# Designing a minibinder for a ribosomal protein acetyltransferase

The target is [ribosomal protein bS18]-alanine N-acetyltransferase from Alteromonadaceae, or possibly one domain of it.

Target sequence: MKPQFSPLTIQNSDPYFELHKQGQYSPWSRKIFEDCLTKPYFAYSLDHDNQPLGYYIAMTVLDEVTLMDIVVSSAHQGNGFGKSLLQHLLDHCNQNNIQQIWLEVRESNAAAINLYDNAGFILVEQRVNYYPSAKGKEDALIMCCYLG

Starting 70-residue minibinder: ERLRREWIRILARRFRRNPRYVAEQLAKRFGDFTFSESGDPEEDEEAFYEALSKLSDEELLELIKALVEQ

The two are predicted to dock like this:
């Protein structure tokens, strides 16, 4: 069977919280992760035969969506699942009259930046010393994909 | 925290697009907001960030939800 998308809810969240902890530099608490699975957020998981491959969490405010979190399982990176997750988000937003999708990304995350750029996101702003890192602070890139 | 940063950025973008409406929602719930006499958008945006800086996480999310529910 091919990988499938499903709504990510509190009920099915356990394996995806594990991905969150492994995939994020500063992971959220379990409580915060679960809060981000309810309105005004929306979230989708990607799995194959009950193997968690990845997920994303986003928030809708009027005609804008903000991508809050996107993770691919470290065991399954390099298989195009990040592109699949991002394409699913774009398709969802296009079908729901969304005009803009916003995100921020560490400037050192060249793979993610390339992925976003190829999907039509453009750089809008660079914020100095925005992220904590092992060596202090790191800049953030603020990117937007304009729809319609 | 990162969520708070995202919430503030979301609100600031809405303010830039519709400053009077967003300021009305802020004032209605958390106190008055005064636009600059100059009408300078940068001054108004700075004042808006300052107003948001005084809100708790819960108040920021409440303001976001108010904008969603219209």
């Amino acid at each position: 069977m091919k990988p499938q998308f499903s709504p990510l809810t509190i009920q099915n969240s356990d394996p995806y919280f594990e991905l969150h902890k492994q995939g994020q530099y500063s992971p959220w608490s379990r409580k915060i992760f679960e809060d981000c699975l309810t309105k005004p957020y929306f979230a989708y998981s990607l799995d194959h035969d009950n193997q968690p491959l990845g997920y994303y969490i986003a928030m809708t405010v009027l005609d804008e969506v903000t991508l809050m979190d996107i993770v691919v399982s470290s065991a399954h990176q390099g298989n195009g699942f990040g592109k699949s997750l991002l394409q699913h988000l774009l398709d969802h937003c296009n079908q729901n009259n969304i005009q803009q999708i916003w995100l921020e990304v560490r400037e050192s995350n060249a793979a993610a930046i390339n992925l976003y750029d190829n999907a039509g996101f453009i750089l809008v702003e660079q914020r100095v010393n925005y992220y904590p890192s092992a060596k202090g602070k790191e800049d953030a890139l603020i990117m937007c994909c304009y729809l319609g | 925290e990162r969520l708070r940063r995202e919430w503030i950025r979301i609100l600031a973008r809405r303010f830039r697009r519709n400053p009077r409406y967003v300021a009305e929602q802020l004032a209605k719930r958390f106190g008055d907001f005064t636009f600059s006499e100059s009408g300078d958008p940068e001054e108004d945006e700075e004042a808006f960030y300052e107003a948001l800086s005084k809100l708790s996480d819960e108040e920021l999310l409440e303001l976001i939800k108010a904008l969603v529910e219209q």

The target's site includes nonpolar side chains (W28, I32, C36, P40, M59, V61, L62, M68) and acidic ones (D63, E64, E104, E125). The binder meets it mainly through helix 1, supported by helix 4.

All structures and binding effects here are computed, not measured. Each candidate makes replacements in the working design, the best so far. Residues belong to the binder unless marked as the target's.

## R2H and R14L

Problem: Is predicted binding gained or reduced with R2H and R14L, both in helix 1?

Solution: Reduced. H2 settles against target E104. L14 still touches target V61 and L62 but gives up arginine's salt bridges to target D63 and E64. Either replacement could be responsible, and neither is kept.

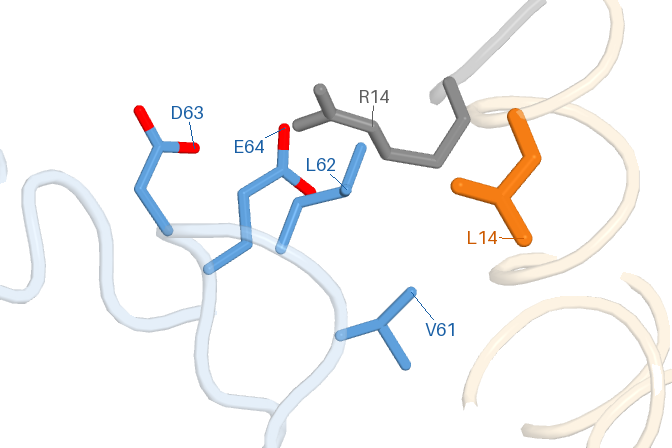
R14L is shown beside target V61, L62, D63 and E64, with the old side chain gray, the new one orange and target residues blue. In every panel, a dashed line is a polar contact in that particular model; the description keeps to bonds found in a majority of the models.

## R9I and I10V

Problem: How do R9I and I10V in helix 1 affect the computed favorability of binding?

Solution: It falls sharply. Originally, R9 forms a salt bridge with target E104 and a hydrogen bond with target Y130, while I10 rests on target V61 and T66. The candidate cannot be placed reliably, so its contacts offer no explanation.

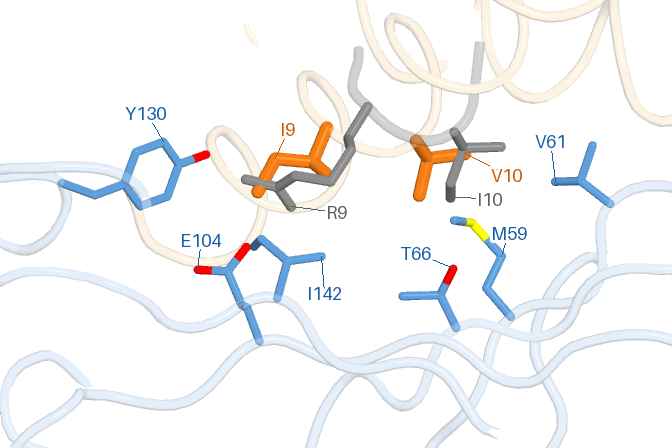
R9I and I10V appear with target V61, T66, E104 and Y130.

## E6R and V68A

Problem: Do E6R in helix 1 and V68A in helix 4 cost any predicted binding?

Solution: No, binding is expected to improve, and both are carried forward. E6 puts a negative charge beside target E104, whereas R6 forms a salt bridge there and hydrogen-bonds to the backbone of target M68. A68 largely withdraws from target P40 and V61. Turning repulsion into attraction plausibly drives the gain, although R5 loses its own bridge to target E104 and neither replacement is tested alone.

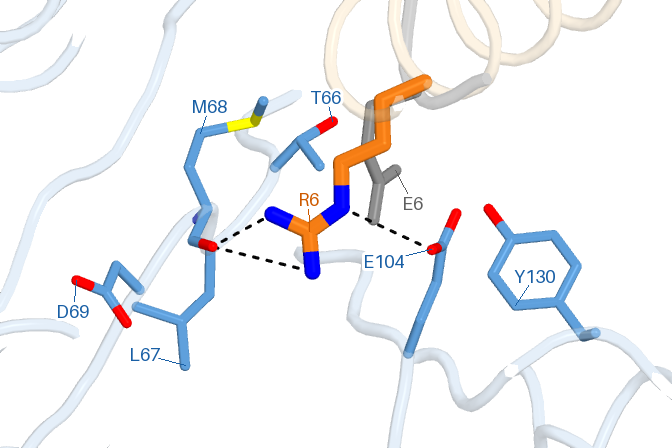
E6R is shown with target L67, M68 and E104.

## R9V and E37P

Problem: Are R9V and the loop replacement E37P neutral for modelled binding?

Solution: Yes, roughly neutral, and the working design stands. V9 is too short to retain much contact and loses the salt bridge to target E104, but it also removes a positive charge near target R127. These effects may cancel. Position 37 has no lasting target contact before or after.

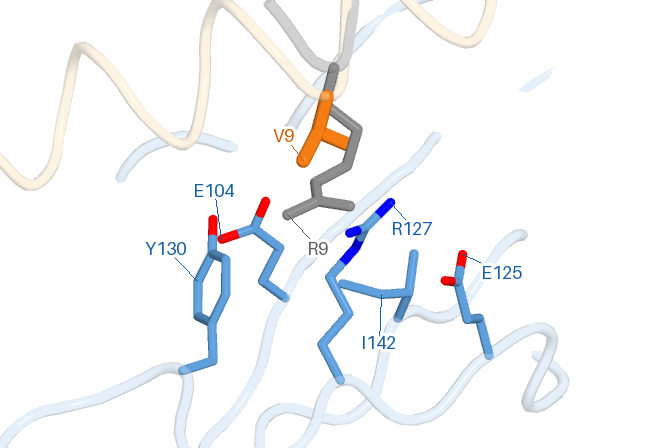
R9V appears with target E104, R127 and Y130.

## R2E and R14L

Problem: Is computed binding gained or reduced with R2E and R14L?

Solution: Gained, so both join the working design. R2 only grazes target Y131, while E2 hydrogen-bonds to target W28. L14 again gives up the salt bridges, lying against target V61, L62 and E64. Since R14L also appears in an earlier loss, glutamate at position 2 may make the difference, though the surrounding design has changed too.

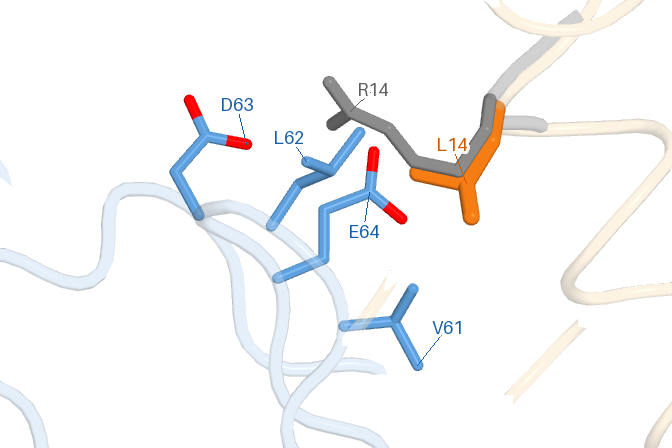
R14L is drawn beside target V61, L62, D63 and E64.

## R9Q and R13E

Problem: What do R9Q and R13E in helix 1 do to the predicted favorability of binding?

Solution: It drops steeply. Q9 loses arginine's salt bridges, now to target E104 and E125. E13 stays against target W102 but loses a hydrogen bond to target T66 and faces target E64 with a like charge instead of a salt bridge. Since position 9 tolerates valine, this charge reversal is the likelier cause.

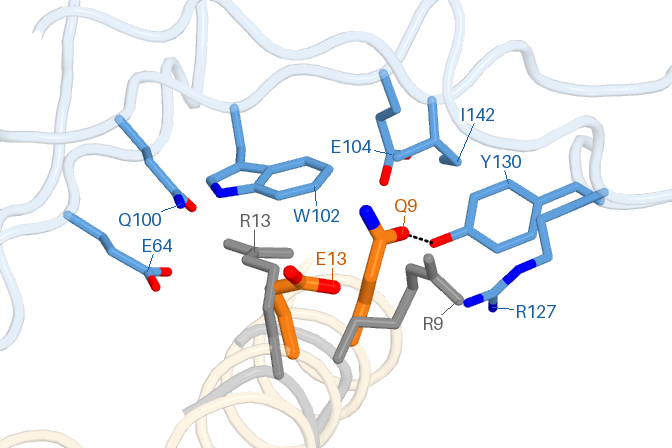
R9Q and R13E appear with target E64, W102 and E104.

## R13L and K65Y

Problem: Does pairing R13L with K65Y in helix 4 cost any modelled binding?

Solution: Yes, a great deal. L13 keeps the contact with target W102, and Y65 keeps the one with target P40. Leucine cannot supply arginine's polar bonds to target E64 and T66, which suggests that nonpolar contact alone is insufficient at position 13, although Y65 may share the blame.

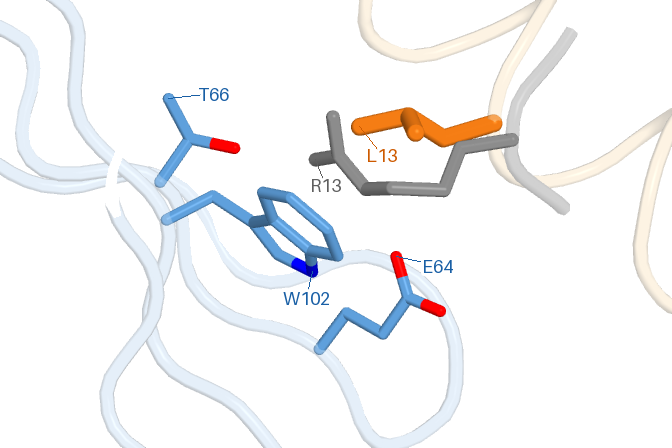
R13L is shown with target E64, T66 and W102.

## L14N and K65A

Problem: Are L14N and K65A neutral as far as predicted binding goes?

Solution: No, they are detrimental. N14 remains against target V61 and L62 and adds a hydrogen bond to target E64, while A65 scarcely reaches target P40. The new bond may not repay that lost contact and the cost of moving a polar amide out of water.

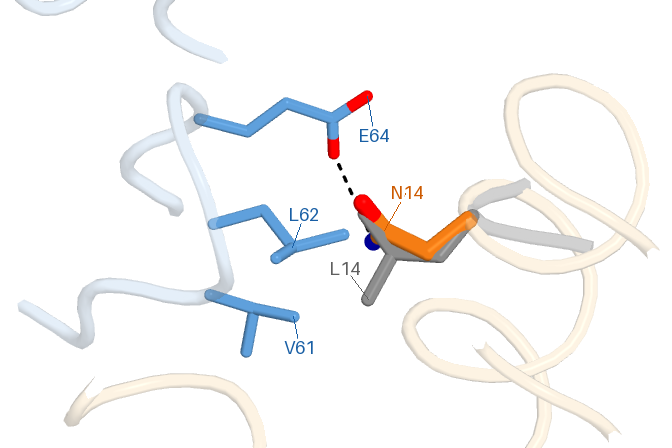
L14N appears beside target V61, L62 and E64.

## R6P and I10A

Problem: Is modelled binding gained or reduced with R6P and I10A?

Solution: Greatly reduced. P6 loses the salt bridge to target E104 and the hydrogen bonds to the backbone of target L67 and M68. Proline also tends to disrupt helices, and the small A10 retains little of isoleucine's contact with target T66. Both replacements could contribute.

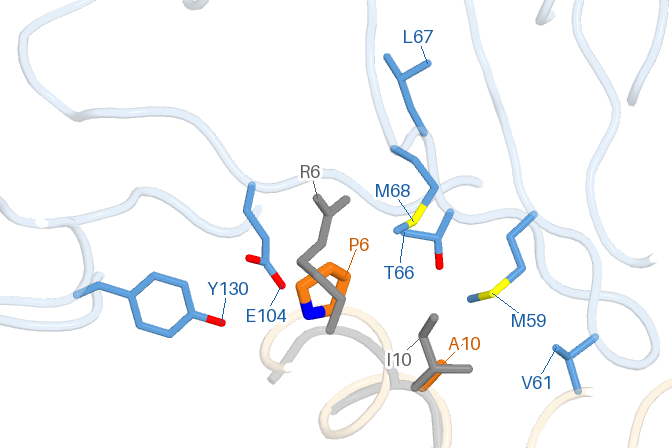
R6P and I10A are shown with target T66, L67, M68 and E104.

## E2D and I64D

Problem: How does the computed favorability of binding respond to E2D and I64D?

Solution: It goes down markedly. The shorter D2 loses the hydrogen bond to target W28. In helix 4, D64 gains one to target Y41 but puts a charge where isoleucine meets the nonpolar target M59, probably a poor exchange. The binder also shifts on the target.

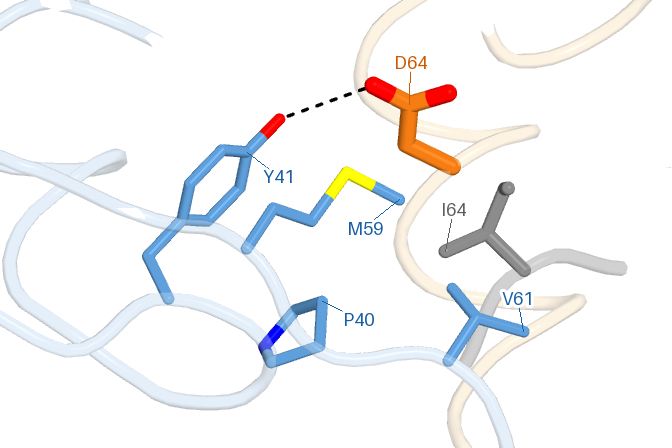
I64D appears with target P40, Y41, M59 and V61.

## R9Y and A68L

Problem: Do R9Y and A68L cost anything in predicted binding?

Solution: Yes, the loss is large. Y9 trades salt bridges to target E104 and E125 for a hydrogen bond to the latter, while L68 reaches target T60 as well as P40. Losing R9 is tolerated with valine, so added bulk at either position may be the trouble, but the contacts do not settle it.

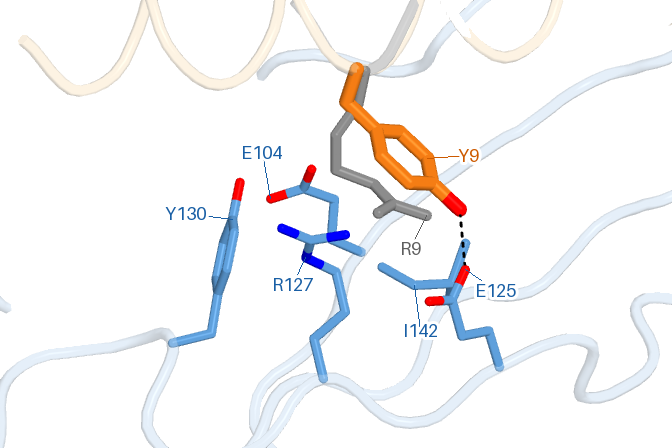
R9Y is drawn with target E104, E125, R127 and I142.

## L3M and N18Y

Problem: Are L3M in helix 1 and N18Y in the following loop neutral for computed binding?

Solution: No, the pair is beneficial and is carried forward. M3 keeps leucine's contacts with target W28 and C36 and adds target I32 and M68, a nonpolar cluster suited to its flexible side chain. Where N18 has no steady partner, Y18 lies against target L62 and hydrogen-bonds to target D63. Broader coverage at either end of the helix could explain the gain.

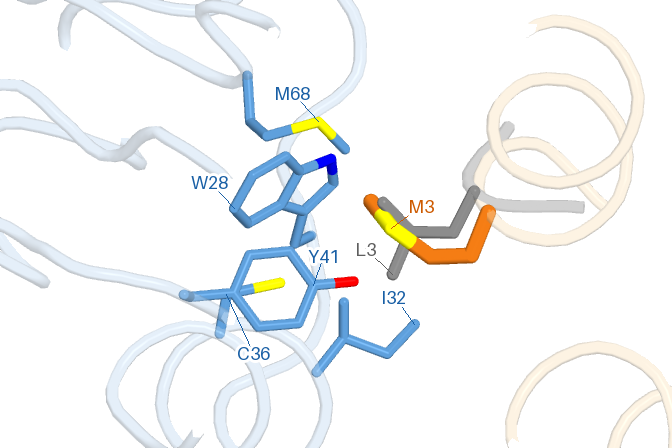
L3M appears among target W28, I32, C36 and M68.

## D32G and D40S

Problem: Is predicted binding gained or reduced with D32G and D40S?

Solution: Neither; it is essentially unchanged. Both replacements remove negative charges from loop positions that make no lasting target contact in either form. The working design stands.

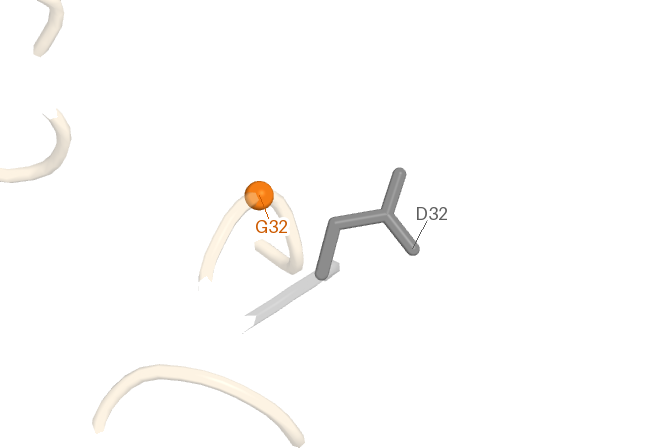
D32G is shown with no target residue near enough to draw.

## E2R and W7Y

Problem: How do E2R and W7Y in helix 1 affect the modelled favorability of binding?

Solution: It goes down. R2 leaves target W28 for target Y131, and neighboring M3 loses touch with target I32 and C36. Y7 preserves tryptophan's hydrogen bond to target Y41 and touches target M59, so position 2 seems the likelier cause.

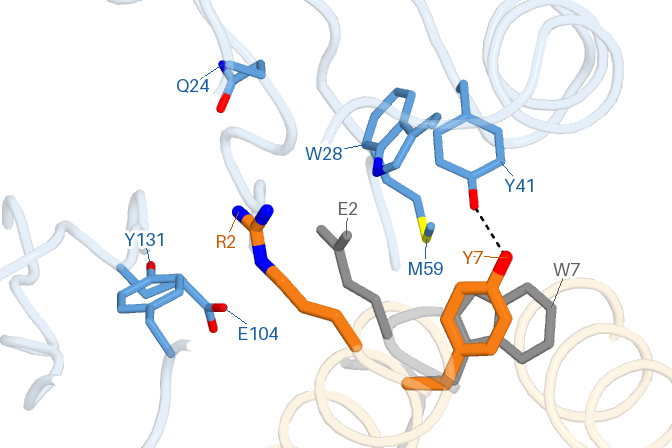
E2R and W7Y appear with target W28, Y41, M59 and Y131.

## S53Q and E59Q

Problem: Do S53Q in helix 3 and E59Q in helix 4 cost any computed binding?

Solution: No, it holds about level. Neither position steadily engages the target, with or without glutamine, and neither replacement is kept.

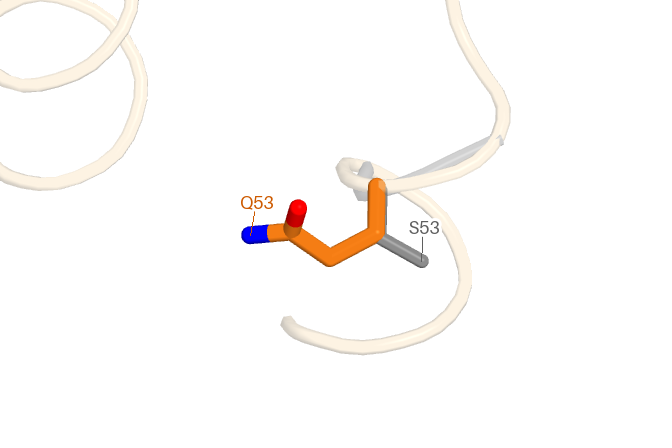
S53Q is drawn without target residues, as none lies close enough.

## R5D and R9M

Problem: Are R5D and R9M in helix 1 neutral for predicted binding?

Solution: Yes, about neutral, and they are not adopted. D5 loses arginine's hydrogen bond and contact with target Y130. M9 gives up the salt bridges but lies along target E104, R127 and Y130. That contact, with relief from repulsion by target R127, may offset the losses.

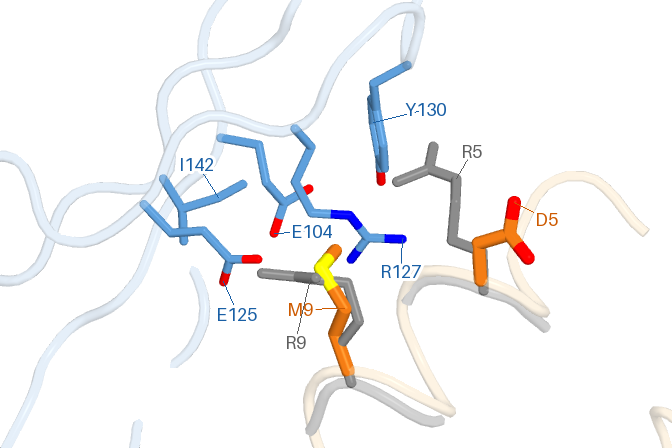
R9M and R5D appear with target E104, E125, R127 and Y130.

## E2F and I64G

Problem: Is computed binding gained or reduced with E2F and I64G?

Solution: Sharply reduced. F2 touches target W28 but cannot reproduce glutamate's hydrogen bond. G64, lacking a side chain, gives up nearly all contact with target M59 and V61 and may loosen helix 4. As with I64D, a simultaneous replacement at position 2 blurs the cause.

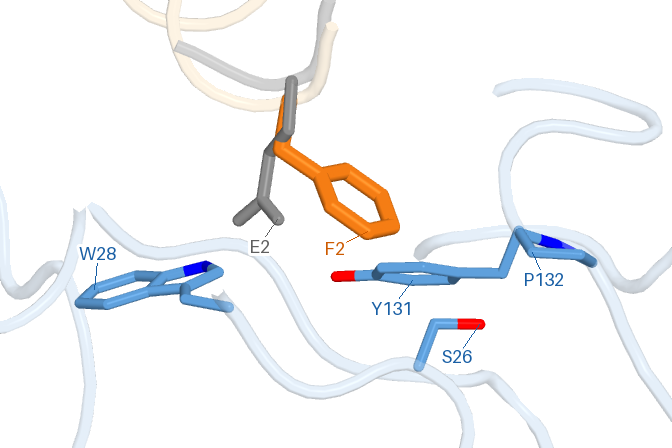
E2F is shown with target S26, W28, Y131 and P132.

## E2D and L67E

Problem: What happens to the predicted favorability of binding with E2D and L67E?

Solution: It declines. This time D2 keeps the hydrogen bond to target W28, though it fits less closely against the ring. In helix 4, the charged E67 only brushes target V61, where leucine makes nonpolar contact, and Y18 loses touch with target L62. Poorer coverage of this hydrophobic patch may be responsible.

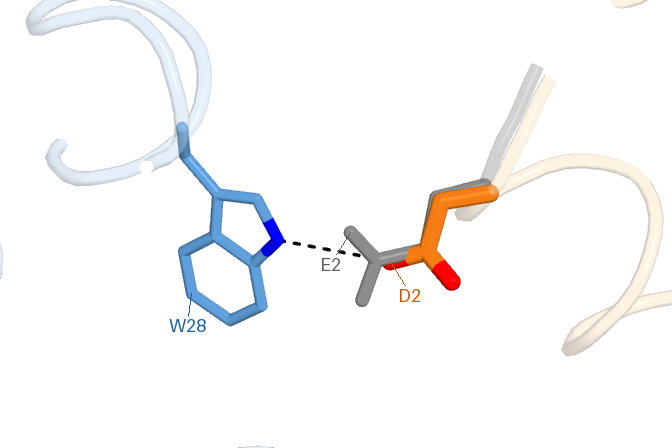
E2D appears beside target W28.

## I10L and R13K

Problem: Do I10L and R13K cost any modelled binding?

Solution: Yes, binding is predicted to weaken. L10 keeps target V61 but exchanges target T66 for M59, while I64 loses its nonpolar contacts. K13 still touches target W102 but lacks arginine's bonds to target E64 and T66. Positive charge alone may not suffice, though I10L could also contribute.

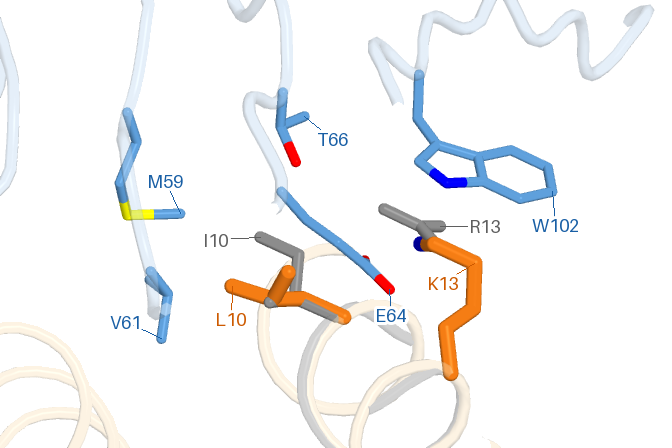
I10L and R13K appear with target M59, V61, E64, T66 and W102.

## The resulting design

The best design carries R2E, L3M, E6R, R14L, N18Y and V68A. It is predicted to bind far better than the starting design, with a confidently modelled interface.

Final sequence: EEMRRRWIRILARLFRRYPRYVAEQLAKRFGDFTFSESGDPEEDEEAFYEALSKLSDEELLELIKALAEQ

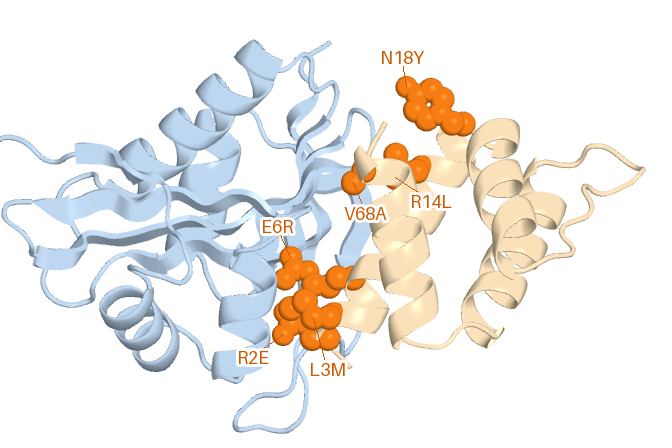
The whole complex shows the target in pale blue, the binder in pale orange and side chains that differ from the start as orange spheres.

## What this target wants from a binder

Because the replacements come in pairs, preferences at single positions are inferences. The predictions favor a helix 1 that presents arginines to the target's acids: R6 to target E104 and the nearby backbone, and R13 to target E64 and T66. R17 also bridges to target D63 and E64 but is never varied.

Around this core, they favor glutamate at position 2 beside target W28, methionine at 3 in the adjacent nonpolar cluster, and tyrosine at 18 by target L62 and D63. W7 supplies a hydrogen bond to target Y41. Hydrophobic side chains at 10, 14, 64 and 67 suit the patch around target M59, V61 and L62, while K65 and A68 meet target P40. Position 9 tolerates valine or methionine in the pairs tried, though candidates with isoleucine, glutamine or tyrosine there fare far worse. Replacements away from the interface change little.

The predictions argue against acids at 6 or 13, proline within helix 1, trading away R13's polar bonds, shrinking I10, and putting a charge or glycine where I64 and L67 cover the target's nonpolar surface.